Mutating a minibinder against a YdhG-like domain-containing protein

Target, a YdhG-like domain-containing protein from Sphaerotilaceae: MRHLVRSSALVATYFDTLPPAQADIARALQRAVLAAAPDLDQVVKWGNLTFLHDGRHLLAISAHKAHVNLQVFCGAELAGGFPQLDGVGKGMRQLKQRQGQAVDDDLIARLVQACLALKTQSEH

Starting binder, 65 residues with three helices: SVEESYRLFRKIFVRFLEDLQEAQGNKKMFAKAVKKAGKKMKKLAKTSDPAVAKKYFRRFERLIN

The predicted pose of the binder on its target:
């Protein structure tokens, strides 16, 4: 019996578990995130495809019935610069991606870089 | 319904992927994850759309073989 599965195979299988419309959106979001930050680690956690940098959770793709969210773990800190982020409170925000909307690659890239910049500042 | 079958199988399968991630390199944990998911899927298949069940069992076999 196998006891090792490649991370890429787990990620690919995660997309295969989604309905086609949600899978198309989720793949487009994943491509945009990785285009901006190709070295992010990916895990399936809490039912979502989660992106990590140095073990810290940055973003997650969360599929819902009629849309897909890009969750932003430090989203409250970025909300002033990203009016597209939904949510309230002191932590997580999300970018809602609906069927029929094109994924805004430039917005995603700016969001990913802002997430990474927050981490870099806190390290000094 | 077909939609409910997809929802329930997806729920089992996503948990299975998480368990496999945790079990990497550990033969006992891997076997346990496979057995647990297989039991849940067999049980669900009894009350599910046959085409949906077949799709998920095919994916299951590809992942563990």
């Amino acid at each position: 019996m196998r006891h090792l599965v490649r991370s890429s195979a787990l990620v690919a299988t995660y997309f295969d578990t989604l309905p086609p419309a949600q899978a198309d959106i989720a793949r487009a979001l994943q491509r945009a995130v990785l285009a901006a930050a190709p070295d992010l680690d990916q895990v399936v956690k809490w039912g979502n495809l989660t992106f990590l940098h140095d073990g810290r959770h940055l973003l997650a793709i969360s599929a819902h019935k009629a849309h897909v969210n890009l969750q932003v773990f430090c989203g409250a800190e970025l909300a002033g610069g990203f009016p597209q982020l939904d949510g309230v409170g002191k932590g997580m925000r999300q970018l809602k991606q609906r069927q029929g909307q094109a994924v805004d690659d430039d917005l995603i890239a700016r969001l990913v870089q802002a997430c990474l910049a927050l981490k870099t500042q806190s390290e000094h | 319904s077909v939609e409910e079958s997809y929802r329930l199988f997806r729920k089992i399968f996503v948990r299975f992927l998480e368990d496999l991630q945790e079990a990497q390199g550990n033969k006992k944990m891997f076997a346990k994850a496979v057995k647990k998911a297989g039991k849940k899927m067999k049980k669900l298949a009894k009350t599910s759309d046959p085409a949906v069940a077949k799709k998920y069992f095919r994916r299951f076999e590809r992942l563990i073989n």

The site covered the target's N-terminal loop (Met1 to Arg6), a helical face running from Ala9 toward Leu18, and a strand and loop from Val43 to Gly47. All structures and binding outcomes here were computed, not measured. Each step mutated the parent sequence, meaning the best design up to that point. Mutations always refer to the binder.

Step 1 was Ala23Gly/Phe30Ile, and predicted binding worsened. Binder Phe30, in helix 2, had rested against target Arg2, His3 and Val5, while Ala23 had only grazed that histidine. The mutant could not be placed reliably on the target. Losing the ring or loosening helix 1 with glycine could each have contributed.

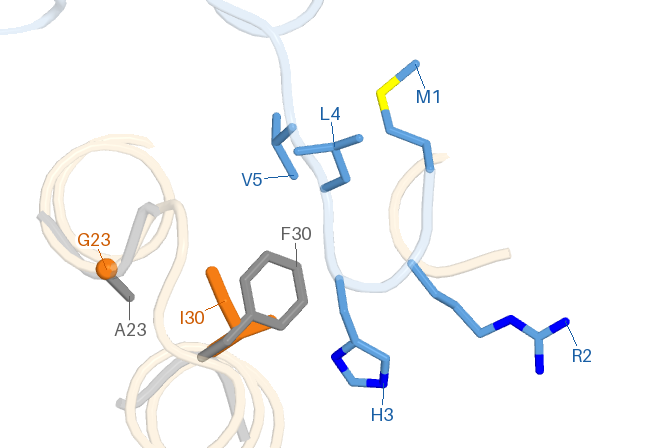
Ala23Gly/Phe30Ile beside target Met1 to Val5, with old side chains gray, new ones orange and target residues blue. Throughout, dashed lines are the polar contacts of just the one model drawn; the text follows the consensus of the predictions, so the two can differ.

Under Glu18Trp/Phe30Gln, step 2, the modelled interface became weaker. Binder Glu18, in helix 1, had lain against target Val44 and Lys45 and hydrogen bonded to the backbone of Trp46 and Gly47. No dependable binding geometry emerged, and with two separate patches changed, neither mutation could be singled out.

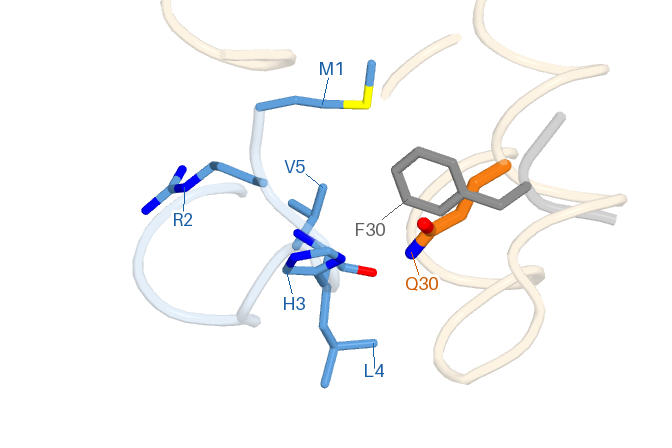
Phe30Gln beside target Met1 to Val5.

After Lys55Tyr/Tyr56Phe in step 3, the binder showed a large gain in predicted affinity. In helix 3, Lys55 had made no lasting contact, whereas Tyr55 hydrogen bonded to the backbone of target Asp16. Phe56, lacking a hydroxyl, gave up a bond to the backbone of target Thr17. Binder Tyr6 picked up bonds to both backbones, while binder Arg59 left target Asp16 and binder Glu18 lost its bond to target Trp46. The rearrangement may have suited the end of the target helix, where backbone carbonyls are often free to accept donors. Both mutations were carried forward.

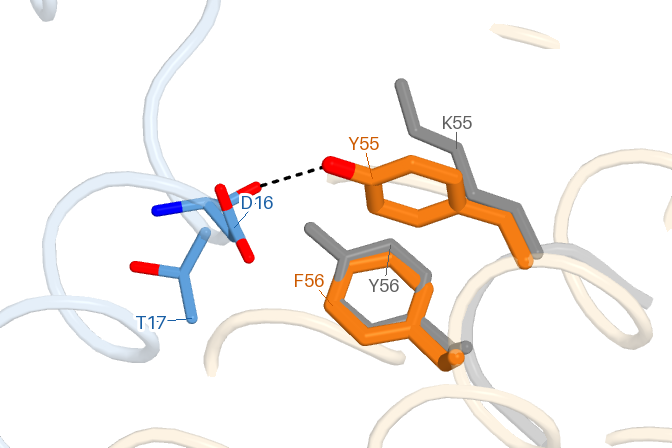
Lys55Tyr/Tyr56Phe beside target Asp16 and Thr17.

The computed verdict on step 4, Glu18Arg/Ile64Pro, was much worse binding. Arg18 only brushed target Val44, losing the contacts with Lys45 and Gly47, and binder Phe30 and Leu63 lost their hold on target Arg2. A positive charge beside the target's lysine and a proline disturbing the end of helix 3 were both plausible causes.

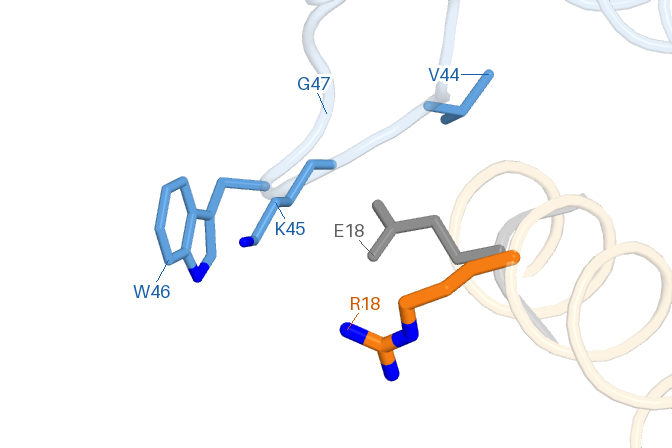
Glu18Arg beside target Val44 to Gly47.

Under Leu63Gln, step 5, the predicted interface became far weaker. Binder Leu63 had covered target Ala9 and Thr13, with its backbone bonded to target Arg2. Gln63 merely skimmed target Arg2 and Val5, and contacts along binder helix 1 shifted too. A polar amide was probably a poor match for the methyl groups of that patch.

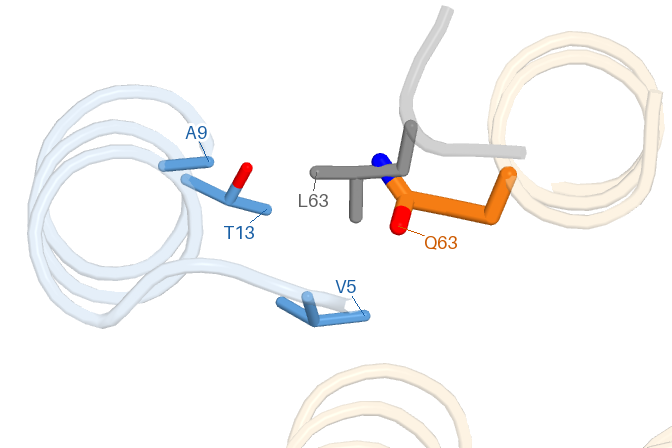
Leu63Gln beside target Val5, Ala9 and Thr13.

After Ile64Val in step 6, expected affinity was about level with the parent sequence, which was retained. Both side chains only grazed target Arg2, so the missing methyl group apparently mattered little.

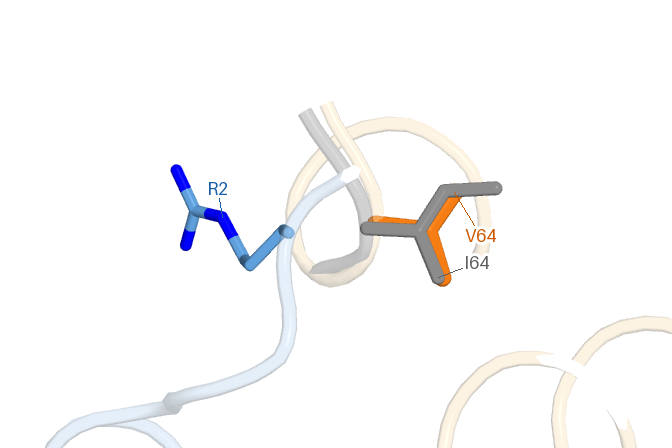
Ile64Val beside target Arg2.

Step 7 was Tyr6Gln, and predicted binding improved. Binder Tyr6, early in helix 1, had bonded to the backbone of target Asp16, Thr17 and Leu18 and leaned on Thr17 and Pro19. Gln6 touched that region only lightly. Binder Arg10 settled against target Leu18 while losing a bond to the Thr17 backbone. These contacts did not readily explain the gain. Gln6 joined the parent sequence.

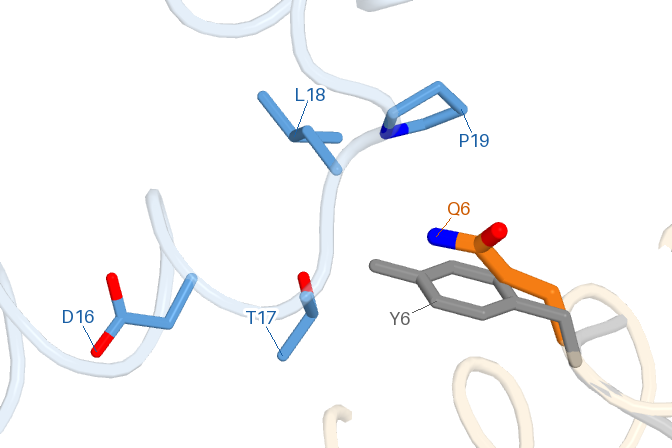
Tyr6Gln beside target Asp16 to Pro19.

Under Ile64Val, repeated on the new parent sequence as step 8, the modelled interface was about as strong as before. Contact with target Arg2 was again marginal either way, and Ile64 stayed.

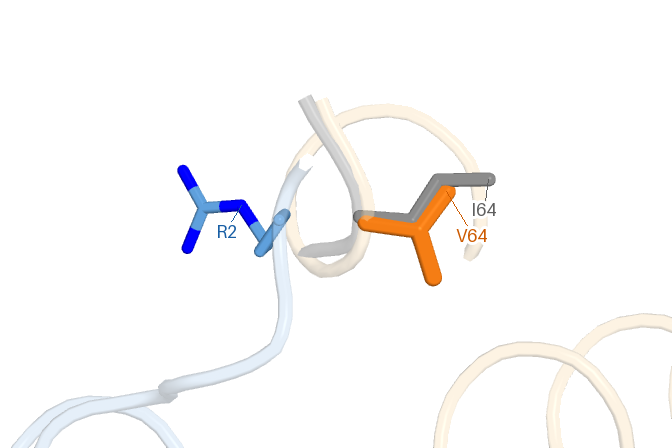
Ile64Val with target Arg2.

After Phe30Ile alone in step 9, the binder showed a large loss in predicted affinity. The ring had spanned target Arg2 through Val5, whereas Ile30 scarcely reached target Met1. Binder Gln24 also lost its packing on target Leu4 and Val5 and its bond to the Val5 backbone. This suggested that the broad aromatic face held the target loop in place for neighbouring contacts.

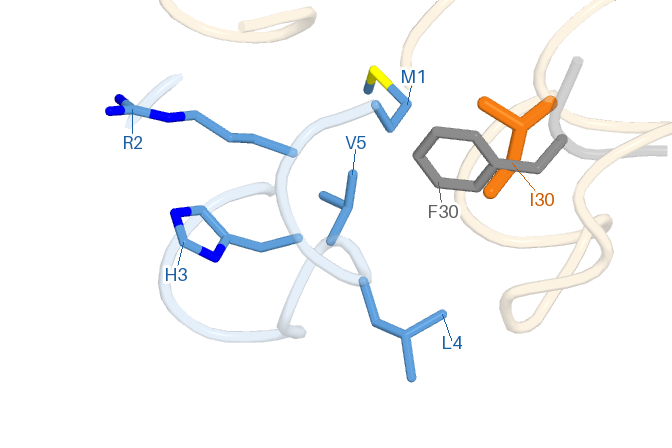
Phe30Ile beside target Met1 to Val5.

The computed verdict on step 10, Leu17Met, was worse binding. In helix 1, Met17 kept leucine's contacts with target Thr13 and Tyr14 and added target Leu10, so the contacts alone did not explain it. Methionine's greater flexibility may have made it costlier to fix in place.

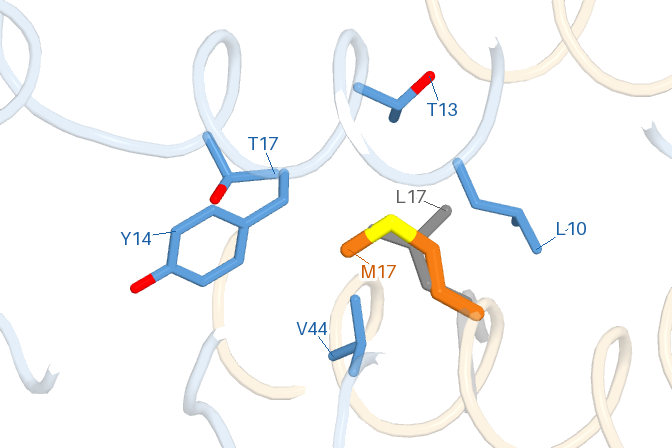
Leu17Met among target Leu10, Thr13, Tyr14, Thr17 and Val44.

Under Phe13Ser/Asn65Trp, step 11, the predicted interface became weaker. Binder Phe13, in helix 1, had covered target Thr13 and Thr17, but the small serine hardly reached the latter. Binder Arg10 also lost a hydrogen bond to target Thr17. At the binder's C terminus, Trp65 kept the backbone bond to target Arg2. Lost packing at position 13 was a reasonable suspect, though it was not tested alone.

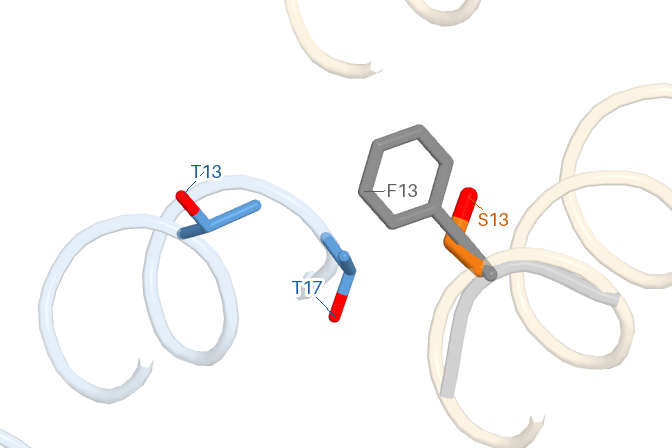
Phe13Ser beside target Thr13 and Thr17.

After Arg59Asn/Leu63Val in step 12, expected affinity fell below that of the parent sequence. There, binder Arg59 had formed a salt bridge with target Asp16, which the short, neutral Asn59 could not replace. Val63 traded leucine's packing on target Val5 and Ala9 for contact with target Thr13 and a backbone bond to Arg2. Either change in helix 3 could have been responsible.

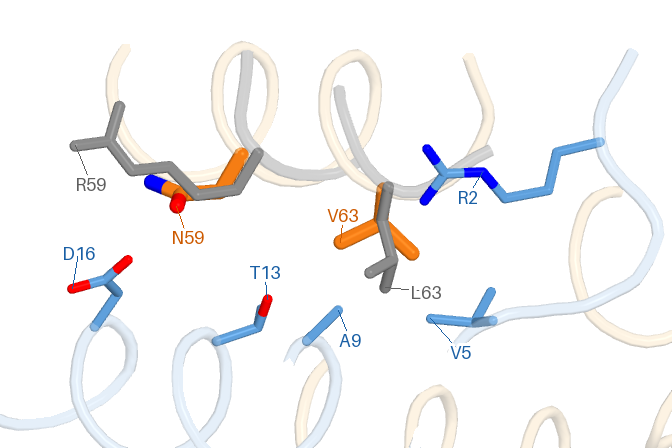
Arg59Asn/Leu63Val beside target Arg2, Val5, Ala9, Thr13 and Asp16.

Step 13 was Gln6Asn/Lys27Glu, and predicted binding worsened. The shorter Asn6 lost even glutamine's light contacts. Glu27, in helix 2, lay against target His3 as lysine had, but binder Phe30 slipped off target Leu4 and Val5, and binder Arg10 lost its bond to target Thr17. The charge reversal may have unsettled the target loop, although the two effects could not be separated.

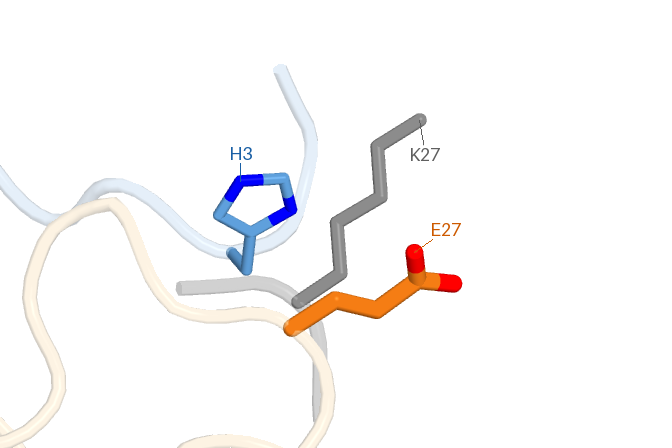
Lys27Glu beside target His3.

Under Glu18Ile/Ala23Arg, step 14, the modelled interface became much weaker. Ile18 kept contact with target Val44 but lost Lys45 and the bond to Gly47, and binder Val14 also came away from that glycine. Arg23, like alanine, only brushed target His3. The lost contacts pointed toward removal of the carboxylate, without clearing the arginine.

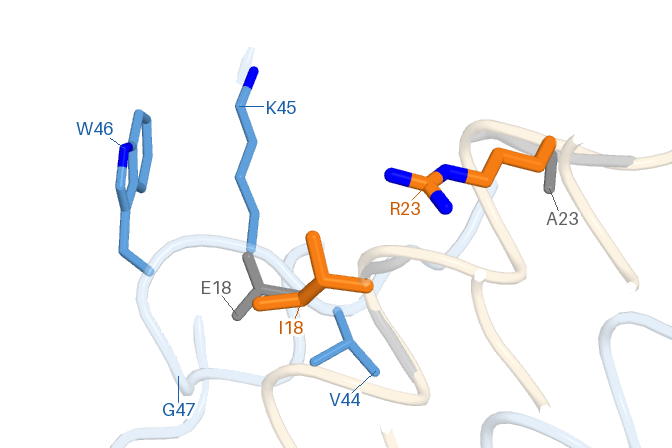
Glu18Ile/Ala23Arg with target Val44 to Gly47.

After Glu18Tyr/Phe30Gln in step 15, predicted affinity dropped sharply. Tyr18 retained only target Lys45, and Gln30 only target Leu4. Binder Gln24 lost its packing on the target's N-terminal loop, and binder Gly25 its backbone bond to target His3. New contacts from binder Arg10 and Leu63 apparently could not offset disruption at both patches.

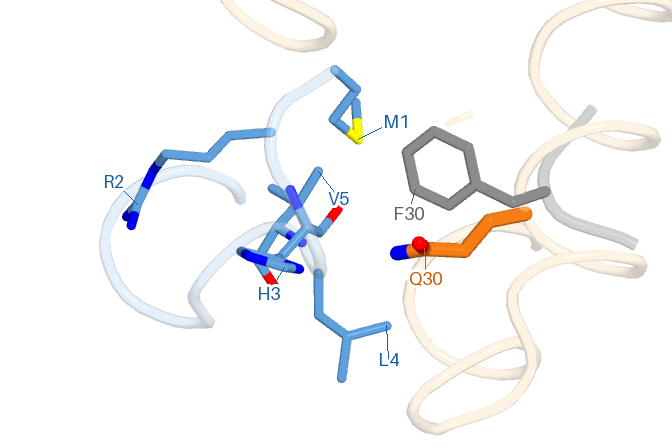
Phe30Gln with target Met1 to Val5.

The computed verdict on step 16, Phe30Glu/Phe56Thr, was far worse binding. One ring had lain along target Arg2 to Val5 and the other against target Thr17. Smaller polar side chains probably sacrificed that packing, but the mutant's placement was too uncertain to tell.

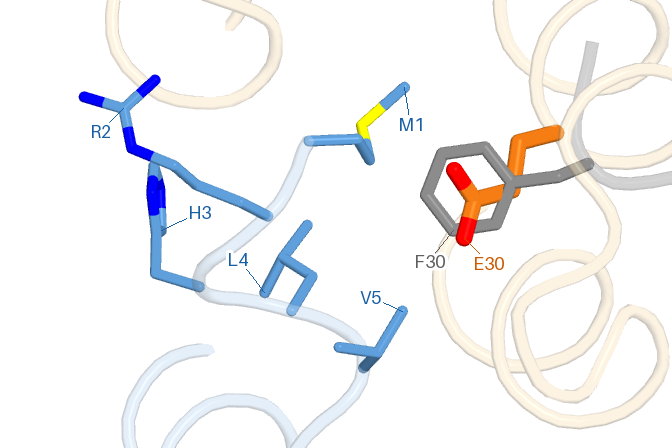
Phe30Glu beside target Met1 to Val5.

Under Phe13Met/Arg59Leu, step 17, the predicted interface became stronger. Met13 touched target Thr13 and Thr17 more lightly than phenylalanine had, and Leu59 stayed against target Asp16 without the salt bridge. Binder Leu17 gained contact with target Leu10, and binder Leu63 with target Thr13. The pair may have let helices 1 and 3 seat better, and both mutations were kept.

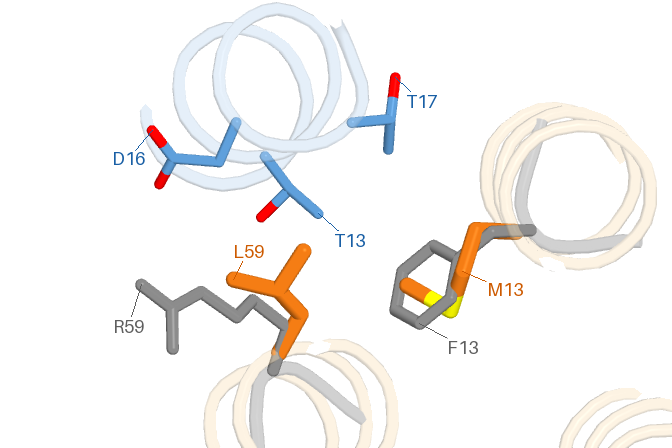
Phe13Met/Arg59Leu beside target Thr13, Asp16 and Thr17.

The best design carried Tyr6Gln/Phe13Met/Lys55Tyr/Tyr56Phe/Arg59Leu: SVEESQRLFRKIMVRFLEDLQEAQGNKKMFAKAVKKAGKKMKKLAKTSDPAVAKYFFRLFERLIN

It was predicted to bind far better than the start, with a confidently modelled interface in which binder Arg62 supplied a salt bridge to target Asp16.

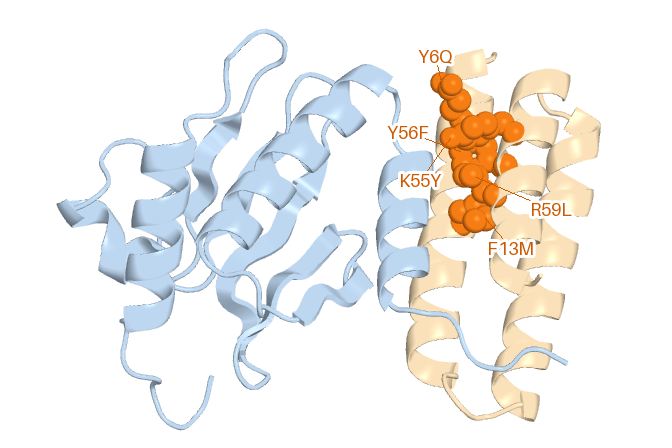
The final complex, with the target pale blue, the binder pale orange and side chains that differ from the start as orange spheres.

Overall, the predictions favored holding three patches of this target together. At the N-terminal loop, they favored an aromatic ring at binder position 30, supported by Lys27 and hydrogen bonds from Gln24 and Gly25. At target Val44 to Gly47, they favored the binder's acidic Glu18, though its replacements were only tested alongside other mutations. Binder Gln21, never varied, bonded to the strand backbone there.

Along the target helix, the predictions favored leucines at binder positions 17 and 63, glutamine over tyrosine at 6, the aromatic pair Tyr55/Phe56 and the nonpolar pair Met13/Leu59. Position 64 accepted isoleucine or valine. The clearest things to avoid were isoleucine at 30, glutamine at 63 and methionine at 17, and every design that gave up Phe30 or Glu18 was predicted to bind less well.